Scientist: The target is a cyclophilin TM1367-like domain-containing protein from Chloroflexota, possibly just one domain of it, and the binder is a nanobody, numbered sequentially along its chain.

Target: MTRIIIISSDSIQLEAELNDTATADAIWNTLPYEARGSTWGDELYFAIPEELNLDLENGQDVVEIGDLGYWPVGNAFCIFFGSTPASTDERPRPASPVTVVGKVLGDATRLREVRAGVLVYVNKKV

Starting nanobody: QVQLQESGGGLVQPGGSLRLSCAASGTTISNNTVGWYRQAPGKERELVASIDGSDWIYYAESVEGRFTISRDNVKNTLYLQMNSLKPEDTAMYYCRDWYTRSWGQGTQVTVSS

Predicted starting complex, target first:
């Protein structure tokens, strides 16, 4: 079953598709919520309001532009839109491994305009 | 115009300490991802430490426990306190502001007896 979420901030709205991981299922069941976003290079991340306490599912230490991640260290939902301070090339590298839980539909690089401290809303698309 | 100016480098003996500074103008670093990179001759630039807008701090494994990144939002200045220096720390050190994609000109750190 296709699960589409909407990630929005004041000037940006993106759609993303969750994958079939158990972690993605858990994230889906926390929606909707709002959180304050932080950026780490071209990674937008924010704490999930509910502690998931999940281990990595096929943890990745290098991901693709547009990937959605669950970062257990911060109990965080992550959106990768380019290289990070840890990257050695153009591919995003999280600070520590994440579970890839989905992918942005369309152009994730639109997130380059987002600043740390913005309010982010995450909703199910109906 | 964004400018990043590093200072505080120099020659120091193994085990010594240095404090690097990066004064920023034309940008406000308090909300940005900012960090220190280093580049030894013949090597690629590598991340040393970063701090993001929510004050989350990352250190490279090779410096963790010896280096401390911090910033002063009033002075708009990024710092790197470098303790227990080793010859392997010899490099040109650069600061970067990730929002503007700006680099400083660098400050040389040389650790030798």
């Amino acid at each position: 079953m296709t699960r589409i979420i909407i990630i929005s901030s004041d000037s940006i709205q993106l759609e993303a598709e969750l994958n079939d991981t158990a972690t993605a299922d858990a994230i889906w069941n926390t929606l909707p919520y709002e959180a304050r976003g932080s950026t780490w290079g071209d990674e937008l991340y924010f704490a999930i309001p509910e502690e998931l306490n999940l281990d990595l599912e096929n943890g990745q230490d290098v991901v693709e532009i547009g990937d959605l991640g669950y970062w257990p260290v911060g109990n965080a939902f992550c959106i990768f839109f380019g290289s990070t301070p840890a990257s050695t090339d153009e591919r995003p590298r999280p600070a520590s491994p994440v579970t890839v839980v989905g992918k942005v539909l369309g152009d994730a690089t639109r997130l380059r305009e987002v600043r740390a401290g913005v309010l982010v809303y995450v909703n199910k698309k109906v | 115009q964004v400018q990043l100016q590093e200072s505080g480098g120099g020659l120091v003996q193994p085990g010594g300490s240095l404090r690097l500074s990066c004064a920023a103008s034309g940008t406000t670093i308090s909300n940005n991802t900012v960090g220190w990179y280093r580049q030894a001759p013949g090597k690629e630039r590598e991340l040393v430490a970063s701090i993001d807008g929510s004050d989350w701090i990352y250190y490279a494994e090779s410096v963790e426990g010896r280096f401390t990144i911090s910033r002063d939002n009033v002075k708009n200045t990024l710092y790197l306190q470098m303790n227990s220096l080793k010859p392997e720390d010899t490099a040109m050190y650069y600061c970067r502001d990730w929002y503007t994609r700006s680099w400083g000109q660098g400050t040389q750190v040389t650790v030798s007896s």

What does the site look like?

Colleague: It includes the target's strand residues Ser38, Thr39, Trp40, Tyr45 and Trp71, loop residues such as Gly41, Asp42, Pro85, Ala95 and Arg115, and Arg112 in a helix. Every structure and outcome here is computed, and nothing is measured in a lab. Each variant is compared with the baseline, the best design up to that point.

Scientist: True or false: with Tyr99→Phe in the nanobody's CDR3, predicted binding is about the same as at the start.

Colleague: True, so the baseline stays. Either ring rests against the target's Arg115, and the tyrosine hydroxyl seems to add little.

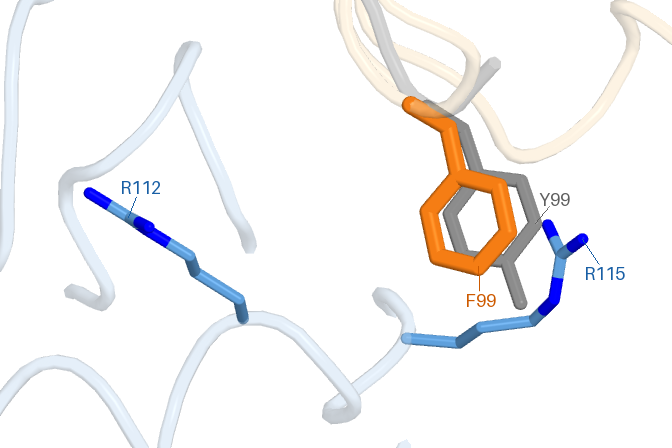
Tyr99→Phe near the target's Arg112 and Arg115, with the old side chain gray, the new one orange and target residues blue. Dashes in these pictures mark polar contacts in a single prediction; only those that persist from model to model count as bonds in the text.

Scientist: Does Asn32→Tyr/Asp52→Glu/Tyr58→Val, across CDR1 and CDR2, push predicted affinity up or down?

Colleague: Far down, with no reliable pose. In the baseline, Asn32 only grazes the target's Arg115, Asp52 hydrogen-bonds to its Tyr45, and Tyr58 lies against its Trp40 and Ala95. A longer acid or a lost ring could disrupt that fit, but the effects can't be separated.

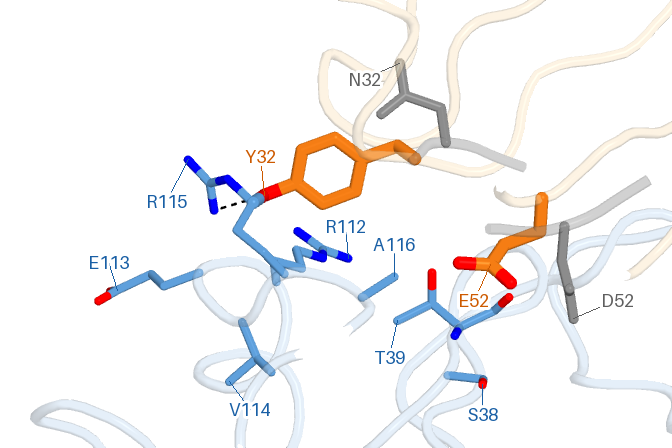
Asp52→Glu and Asn32→Tyr, with target residues including Ser38, Thr39 and Arg115.

Scientist: Is Tyr99→Gly predicted to bind worse than the baseline?

Colleague: No, better, and it becomes the baseline. The ring's packing on the target's Arg115 disappears, and glycine makes no lasting contact in its place. That packing looks dispensable, though the contacts don't explain the gain.

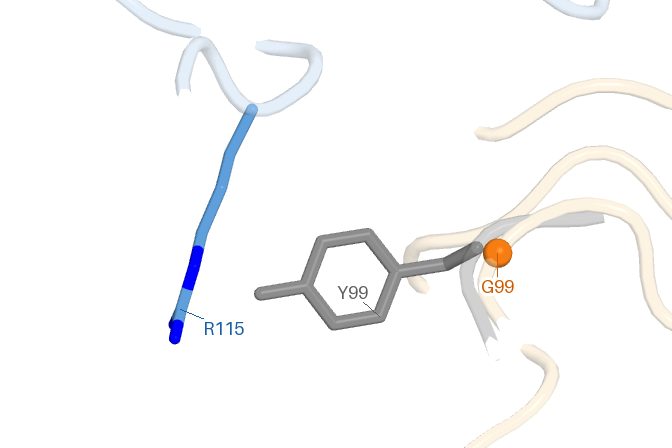
Tyr99→Gly beside the target's Arg115.

Scientist: Suppose I claim that Asn31→Tyr/Asp52→Ser/Trp98→Asn, one change in each CDR, leaves predicted binding about equal.

Colleague: False. It is far worse, and no dependable pose emerges. Asn31 only brushes the target's Ala116, but Asp52 bonds to its Tyr45 and Trp98 covers its Gly41, Ser83, Thr84 and Pro85. Shrinking either of those side chains could plausibly be costly.

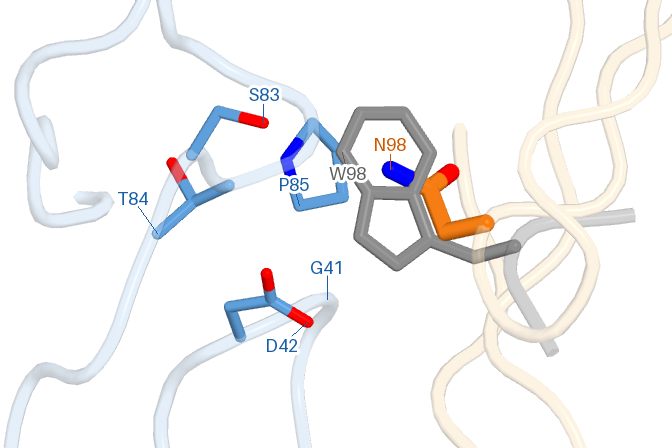
Trp98→Asn by the target's Gly41, Asp42, Ser83, Thr84 and Pro85.

Scientist: I'd welcome your view on which way Asp52→Gln/Ser54→Gln/Arg101→Lys moves the expected affinity.

Colleague: Sharply down. Gln52 bonds to the target's Thr39 backbone instead of Tyr45, and Gln54 loses serine's hydrogen bond to Ser38. Lys101 stays positive but fails to keep arginine's salt bridge with the target's Asp42. The pose shifts, and although the binder's Trp98 gains contacts, its Thr33 and Ser50 lose their hydrogen bonds. No single change can be blamed.

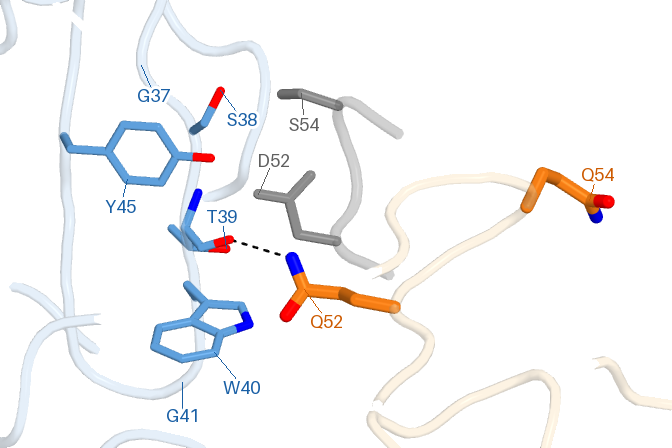
Asp52→Gln and Ser54→Gln near the target's Ser38, Thr39, Trp40 and Tyr45.

Scientist: Does Ser50→Ala, in CDR2, make a worse binder in the predictions?

Colleague: Yes, worse. Serine's hydroxyl hydrogen-bonds to the target's Trp40, whereas alanine can only pack there. The binder's Thr33 also loses its bond to the Gly41 backbone, and its Tyr58 leaves Ala95. The hydroxyl may help seat the neighboring residues.

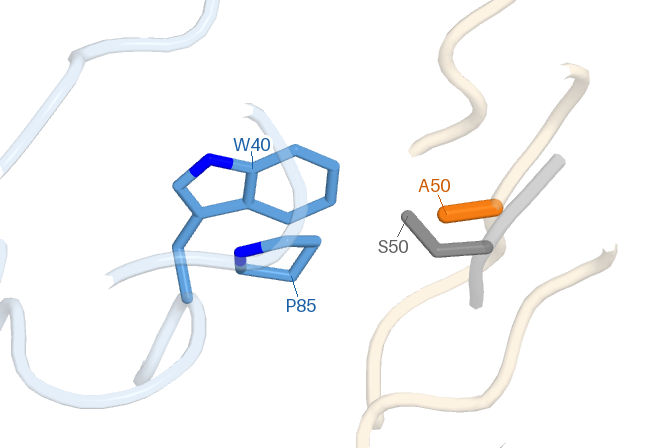
Ser50→Ala beside the target's Trp40 and Pro85.

Scientist: Trp98→Asn alone is predicted to bind about as well as the baseline. True or false?

Colleague: False, it is far worse. Tryptophan spans the target's Gly41, Ser83, Thr84 and Pro85, while asparagine reaches only Gly41. A broad ring suits a surface of glycine and proline, and a small amide probably leaves too much uncovered. This could also account for the earlier variant containing Asn98.

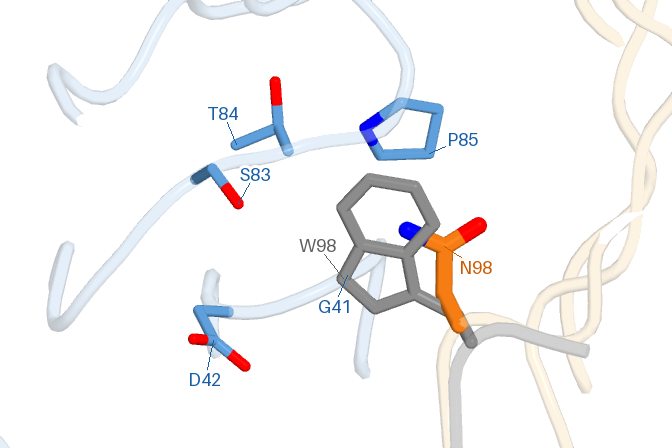
Trp98→Asn with the target's Gly41, Asp42, Ser83, Thr84 and Pro85.

Scientist: Would you expect Asp52→Asn to raise or lower affinity?

Colleague: The prediction is that it rises, so Asn52 joins Gly99 in the baseline. It keeps the hydrogen bond to the target's Tyr45 and adds another to the Thr39 backbone. Asparagine is about the size of aspartate, but its amide can donate as well as accept, which likely lets it satisfy a backbone carbonyl.

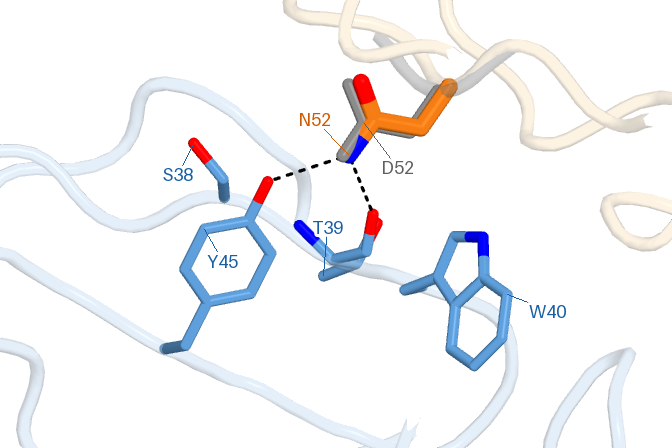
Asp52→Asn among the target's Ser38, Thr39, Trp40 and Tyr45.

Scientist: Is modelled binding weaker with Thr33→Val/Ser50→Gly/Tyr58→Asn?

Colleague: Yes, much weaker. Valine has threonine's shape without the hydroxyl, so the bonds to the target's Thr39 and Gly41 backbone give way to packing on Trp40. Gly50 loses the hydrogen bond to Trp40, Asn58 no longer reaches Ala95, and the binder's framework Leu47 comes off Trp40. Any of these losses may contribute.

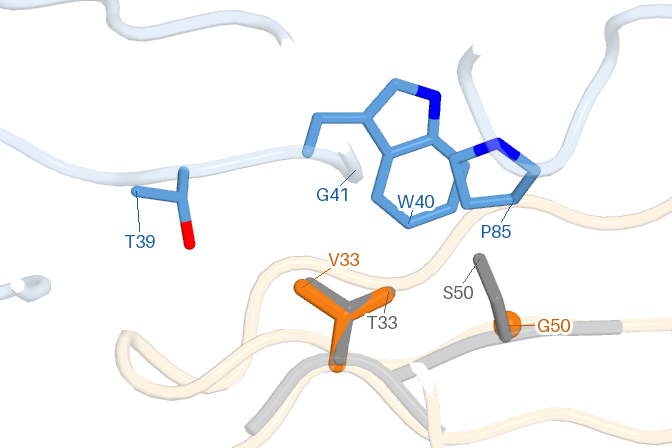
Thr33→Val and Ser50→Gly near the target's Thr39, Trp40, Gly41 and Pro85.

Scientist: My next claim is that Asn32→Asp/Trp56→Phe/Gly99→Arg ties with the baseline in predicted binding.

Colleague: False. It does better, and all three changes carry forward. Phe56 fits against the target's Trp40, Trp71 and Ala95 as tryptophan did, and position 32 has no stable contact before or after. Arg99 lies along the target's Arg115 despite their like charges, as flat guanidinium groups sometimes can. The binder's Thr33 and Ser50 gain packing on Pro85, while its framework Tyr37 loses Pro85 and Leu47 loses Trp40. Which change helps is unresolved.

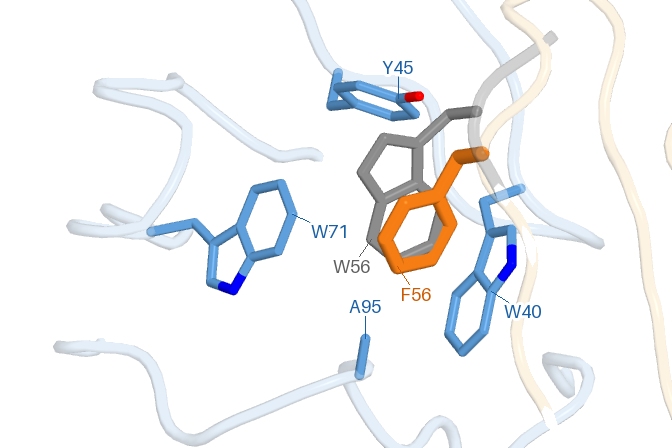
Trp56→Phe against the target's Trp40, Tyr45, Trp71 and Ala95.

Scientist: Which direction does predicted affinity take with Thr33→Phe, in CDR1?

Colleague: Steeply down, with no trustworthy pose. Threonine tucks against the target's Trp40, Gly41 and Pro85 while bonding to the backbone of Thr39 and Gly41. Phenylalanine can't make those side-chain bonds and is probably too bulky for the space.

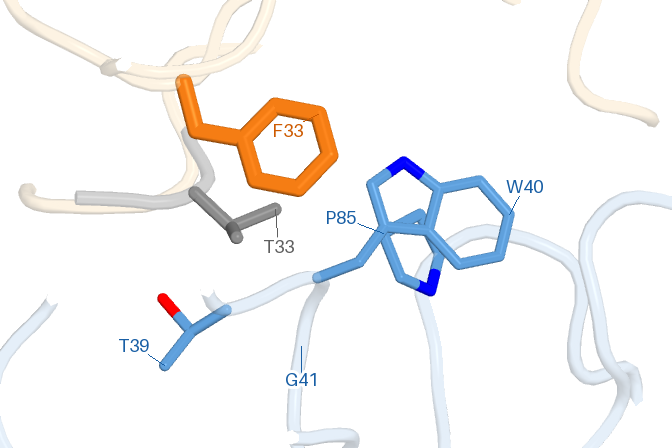
Thr33→Phe by the target's Thr39, Trp40, Gly41 and Pro85.

Scientist: Is Tyr58→Ile expected to be a poorer binder than the baseline?

Colleague: No, they're comparable, and Tyr58 stays. Isoleucine gives up the target's Ala86 and Ala95 but still packs on Trp40 and Pro85. Nonpolar contact with those rings appears to be enough, without an aromatic side chain.

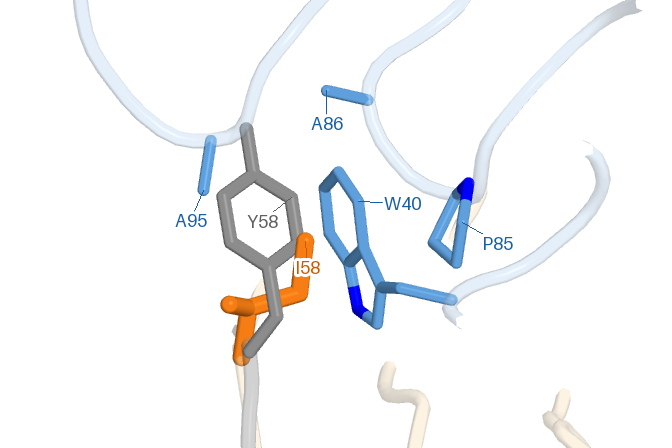
Tyr58→Ile with the target's Trp40, Pro85, Ala86 and Ala95.

Scientist: True or false: Ser54→Asn/Arg99→Asp/Arg101→Asn leaves computed binding roughly where it is.

Colleague: False, it is worse. Asn54 loses the hydrogen bond to the target's Ser38. Asp99 might seem a natural partner for the target's Arg115, but it only skims Thr39. Asn101 escapes the like charge of the target's Arg112, yet gives up packing there and the salt bridge to Asp42. The binder's Ser50 bonds to Trp40 again, while its Thr33 and Tyr58 lose some packing. The salt bridge is one suspect among several.

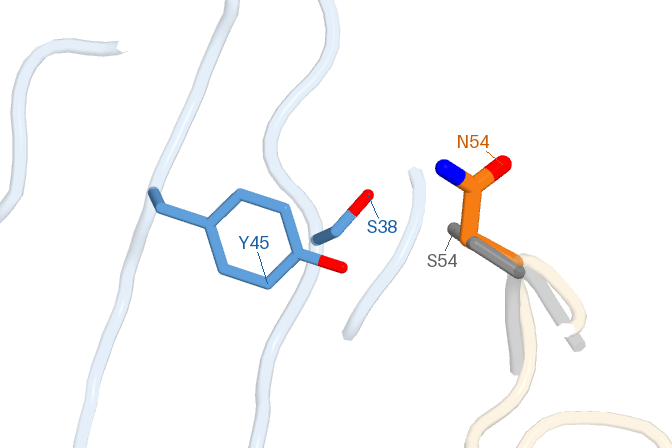
Ser54→Asn near the target's Ser38 and Tyr45.

Scientist: What's your opinion of Asn52→Met: predicted affinity up or down?

Colleague: Down, by a large margin. Methionine packs on the target's Trp40, Trp71 and Ala95, and its backbone bonds to Tyr45, but the bond to Thr39 is gone. The binder's Thr33 also loses its hold on Gly41 and Pro85, although its Tyr37 and Leu47 gain contacts. Extra hydrophobic packing apparently can't replace this short polar link.

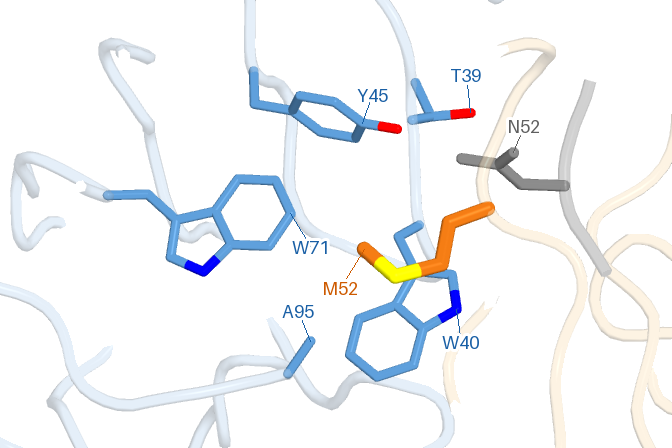
Asn52→Met among the target's Thr39, Trp40, Tyr45, Trp71 and Ala95.

Scientist: Do the predictions put Asn52→Asp/Arg96→His/Arg99→Gly below the baseline?

Colleague: Yes, it is worse. Asp52 keeps the target's Trp40 and Tyr45 but loses the Thr39 backbone bond. In CDR3, His96 drops a faint contact with the target's Ser83, which the binder's Trp98 now packs on, and Gly99 leaves Arg115. This agrees with the earlier preference for Asn52, though the other changes may share the cost.

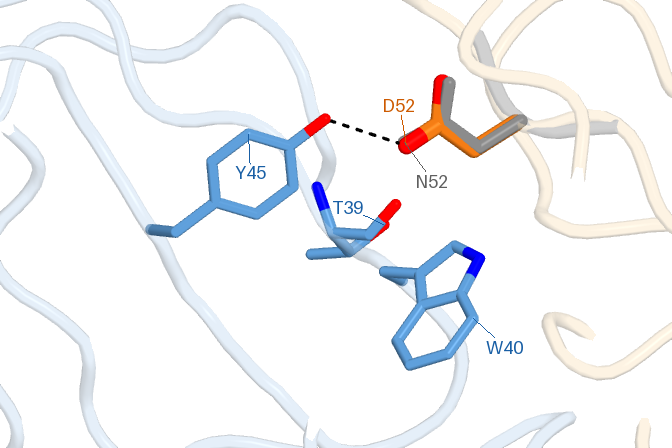
Asn52→Asp beside the target's Thr39, Trp40 and Tyr45.

Scientist: Say I claim that Tyr58→Glu/Arg96→Ser/Arg99→Ser matches the baseline in expected binding.

Colleague: False, it falls far short. Glu58 hardly reaches the target's Trp40 and abandons Pro85, Ala86 and Ala95, while neither serine keeps a steady contact. A charged group is a poor match for the nonpolar patch that isoleucine manages to use, but the loss of the binder's arginines could matter too.

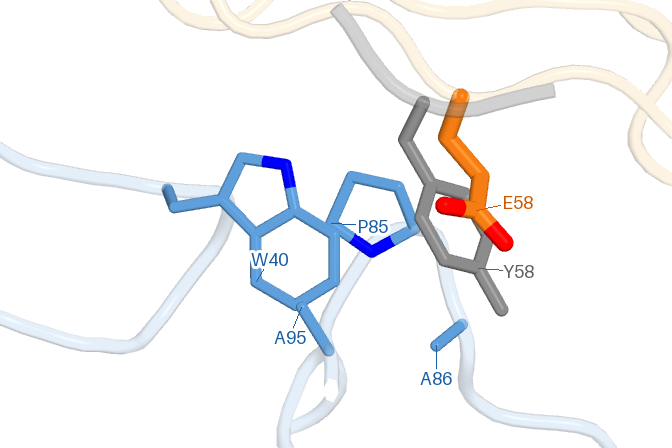
Tyr58→Glu near the target's Trp40, Pro85, Ala86 and Ala95.

Scientist: Does Ser54→Ala move modelled affinity up or down?

Colleague: Neither, it seems, so Ser54 is kept. The hydrogen bond to the target's Ser38 goes, and alanine makes only glancing contact with Ser38 and Tyr45. That bond seems to contribute little, perhaps because water can replace it.

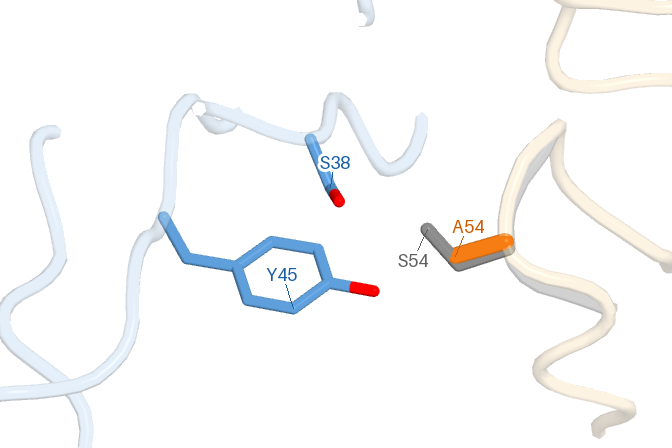
Ser54→Ala beside the target's Ser38 and Tyr45.

Scientist: Is Asn52→Ser/Phe56→Ile/Arg96→Gly worse than the baseline in predicted binding?

Colleague: Yes, far worse, and the pose is too uncertain to read. The variant removes the amide linking the target's Thr39 and Tyr45, the ring against its Trp40, Trp71 and Ala95, and a light touch on its Ser83. The CDR2 changes look the likelier causes, but that is an inference.

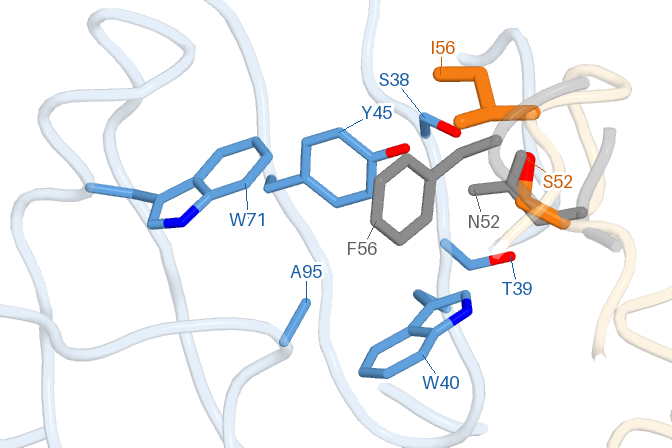
Asn52→Ser and Phe56→Ile with the target's Ser38, Thr39, Trp40, Tyr45, Trp71 and Ala95.

Scientist: Which design comes out best overall?

Colleague: The one carrying Asn32→Asp/Asp52→Asn/Trp56→Phe/Tyr99→Arg. It is predicted to bind far better than the start, with a confidently modelled interface.

Final nanobody: QVQLQESGGGLVQPGGSLRLSCAASGTTISNDTVGWYRQAPGKERELVASINGSDFIYYAESVEGRFTISRDNVKNTLYLQMNSLKPEDTAMYYCRDWRTRSWGQGTQVTVSS

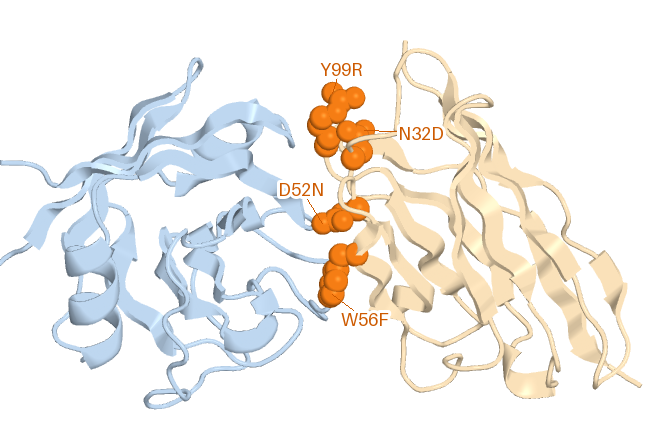
The whole final complex, with the target pale blue, the binder pale orange and the side chains that differ from the start as orange spheres.

Scientist: So what does this target want from a binder?

Colleague: The predictions favor short polar side chains along the target's Thr39 to Gly41 stretch: Thr33 bonding to the backbone, and Asn52 linking Thr39 with Tyr45. They prefer serine to alanine at the binder's position 50, although its bond to Trp40 is absent from the final model.

Around these, they favor broad packing: Trp98 over the target's Gly41, Thr84 and Pro85, an aromatic at 56 against Trp40, Trp71 and Ala95, and tyrosine or isoleucine at 58 against Trp40 and Pro85. Arg101 opposite the target's Asp42 looks worth keeping, though it is never changed alone. Position 54 tolerates alanine, and 99 needs no ring.

The predictions argue against a bulky ring at 33, a long hydrophobic chain at 52 and a small polar residue at 98. Less certainly, because it appears only alongside other changes, they also disfavor an acid at 58.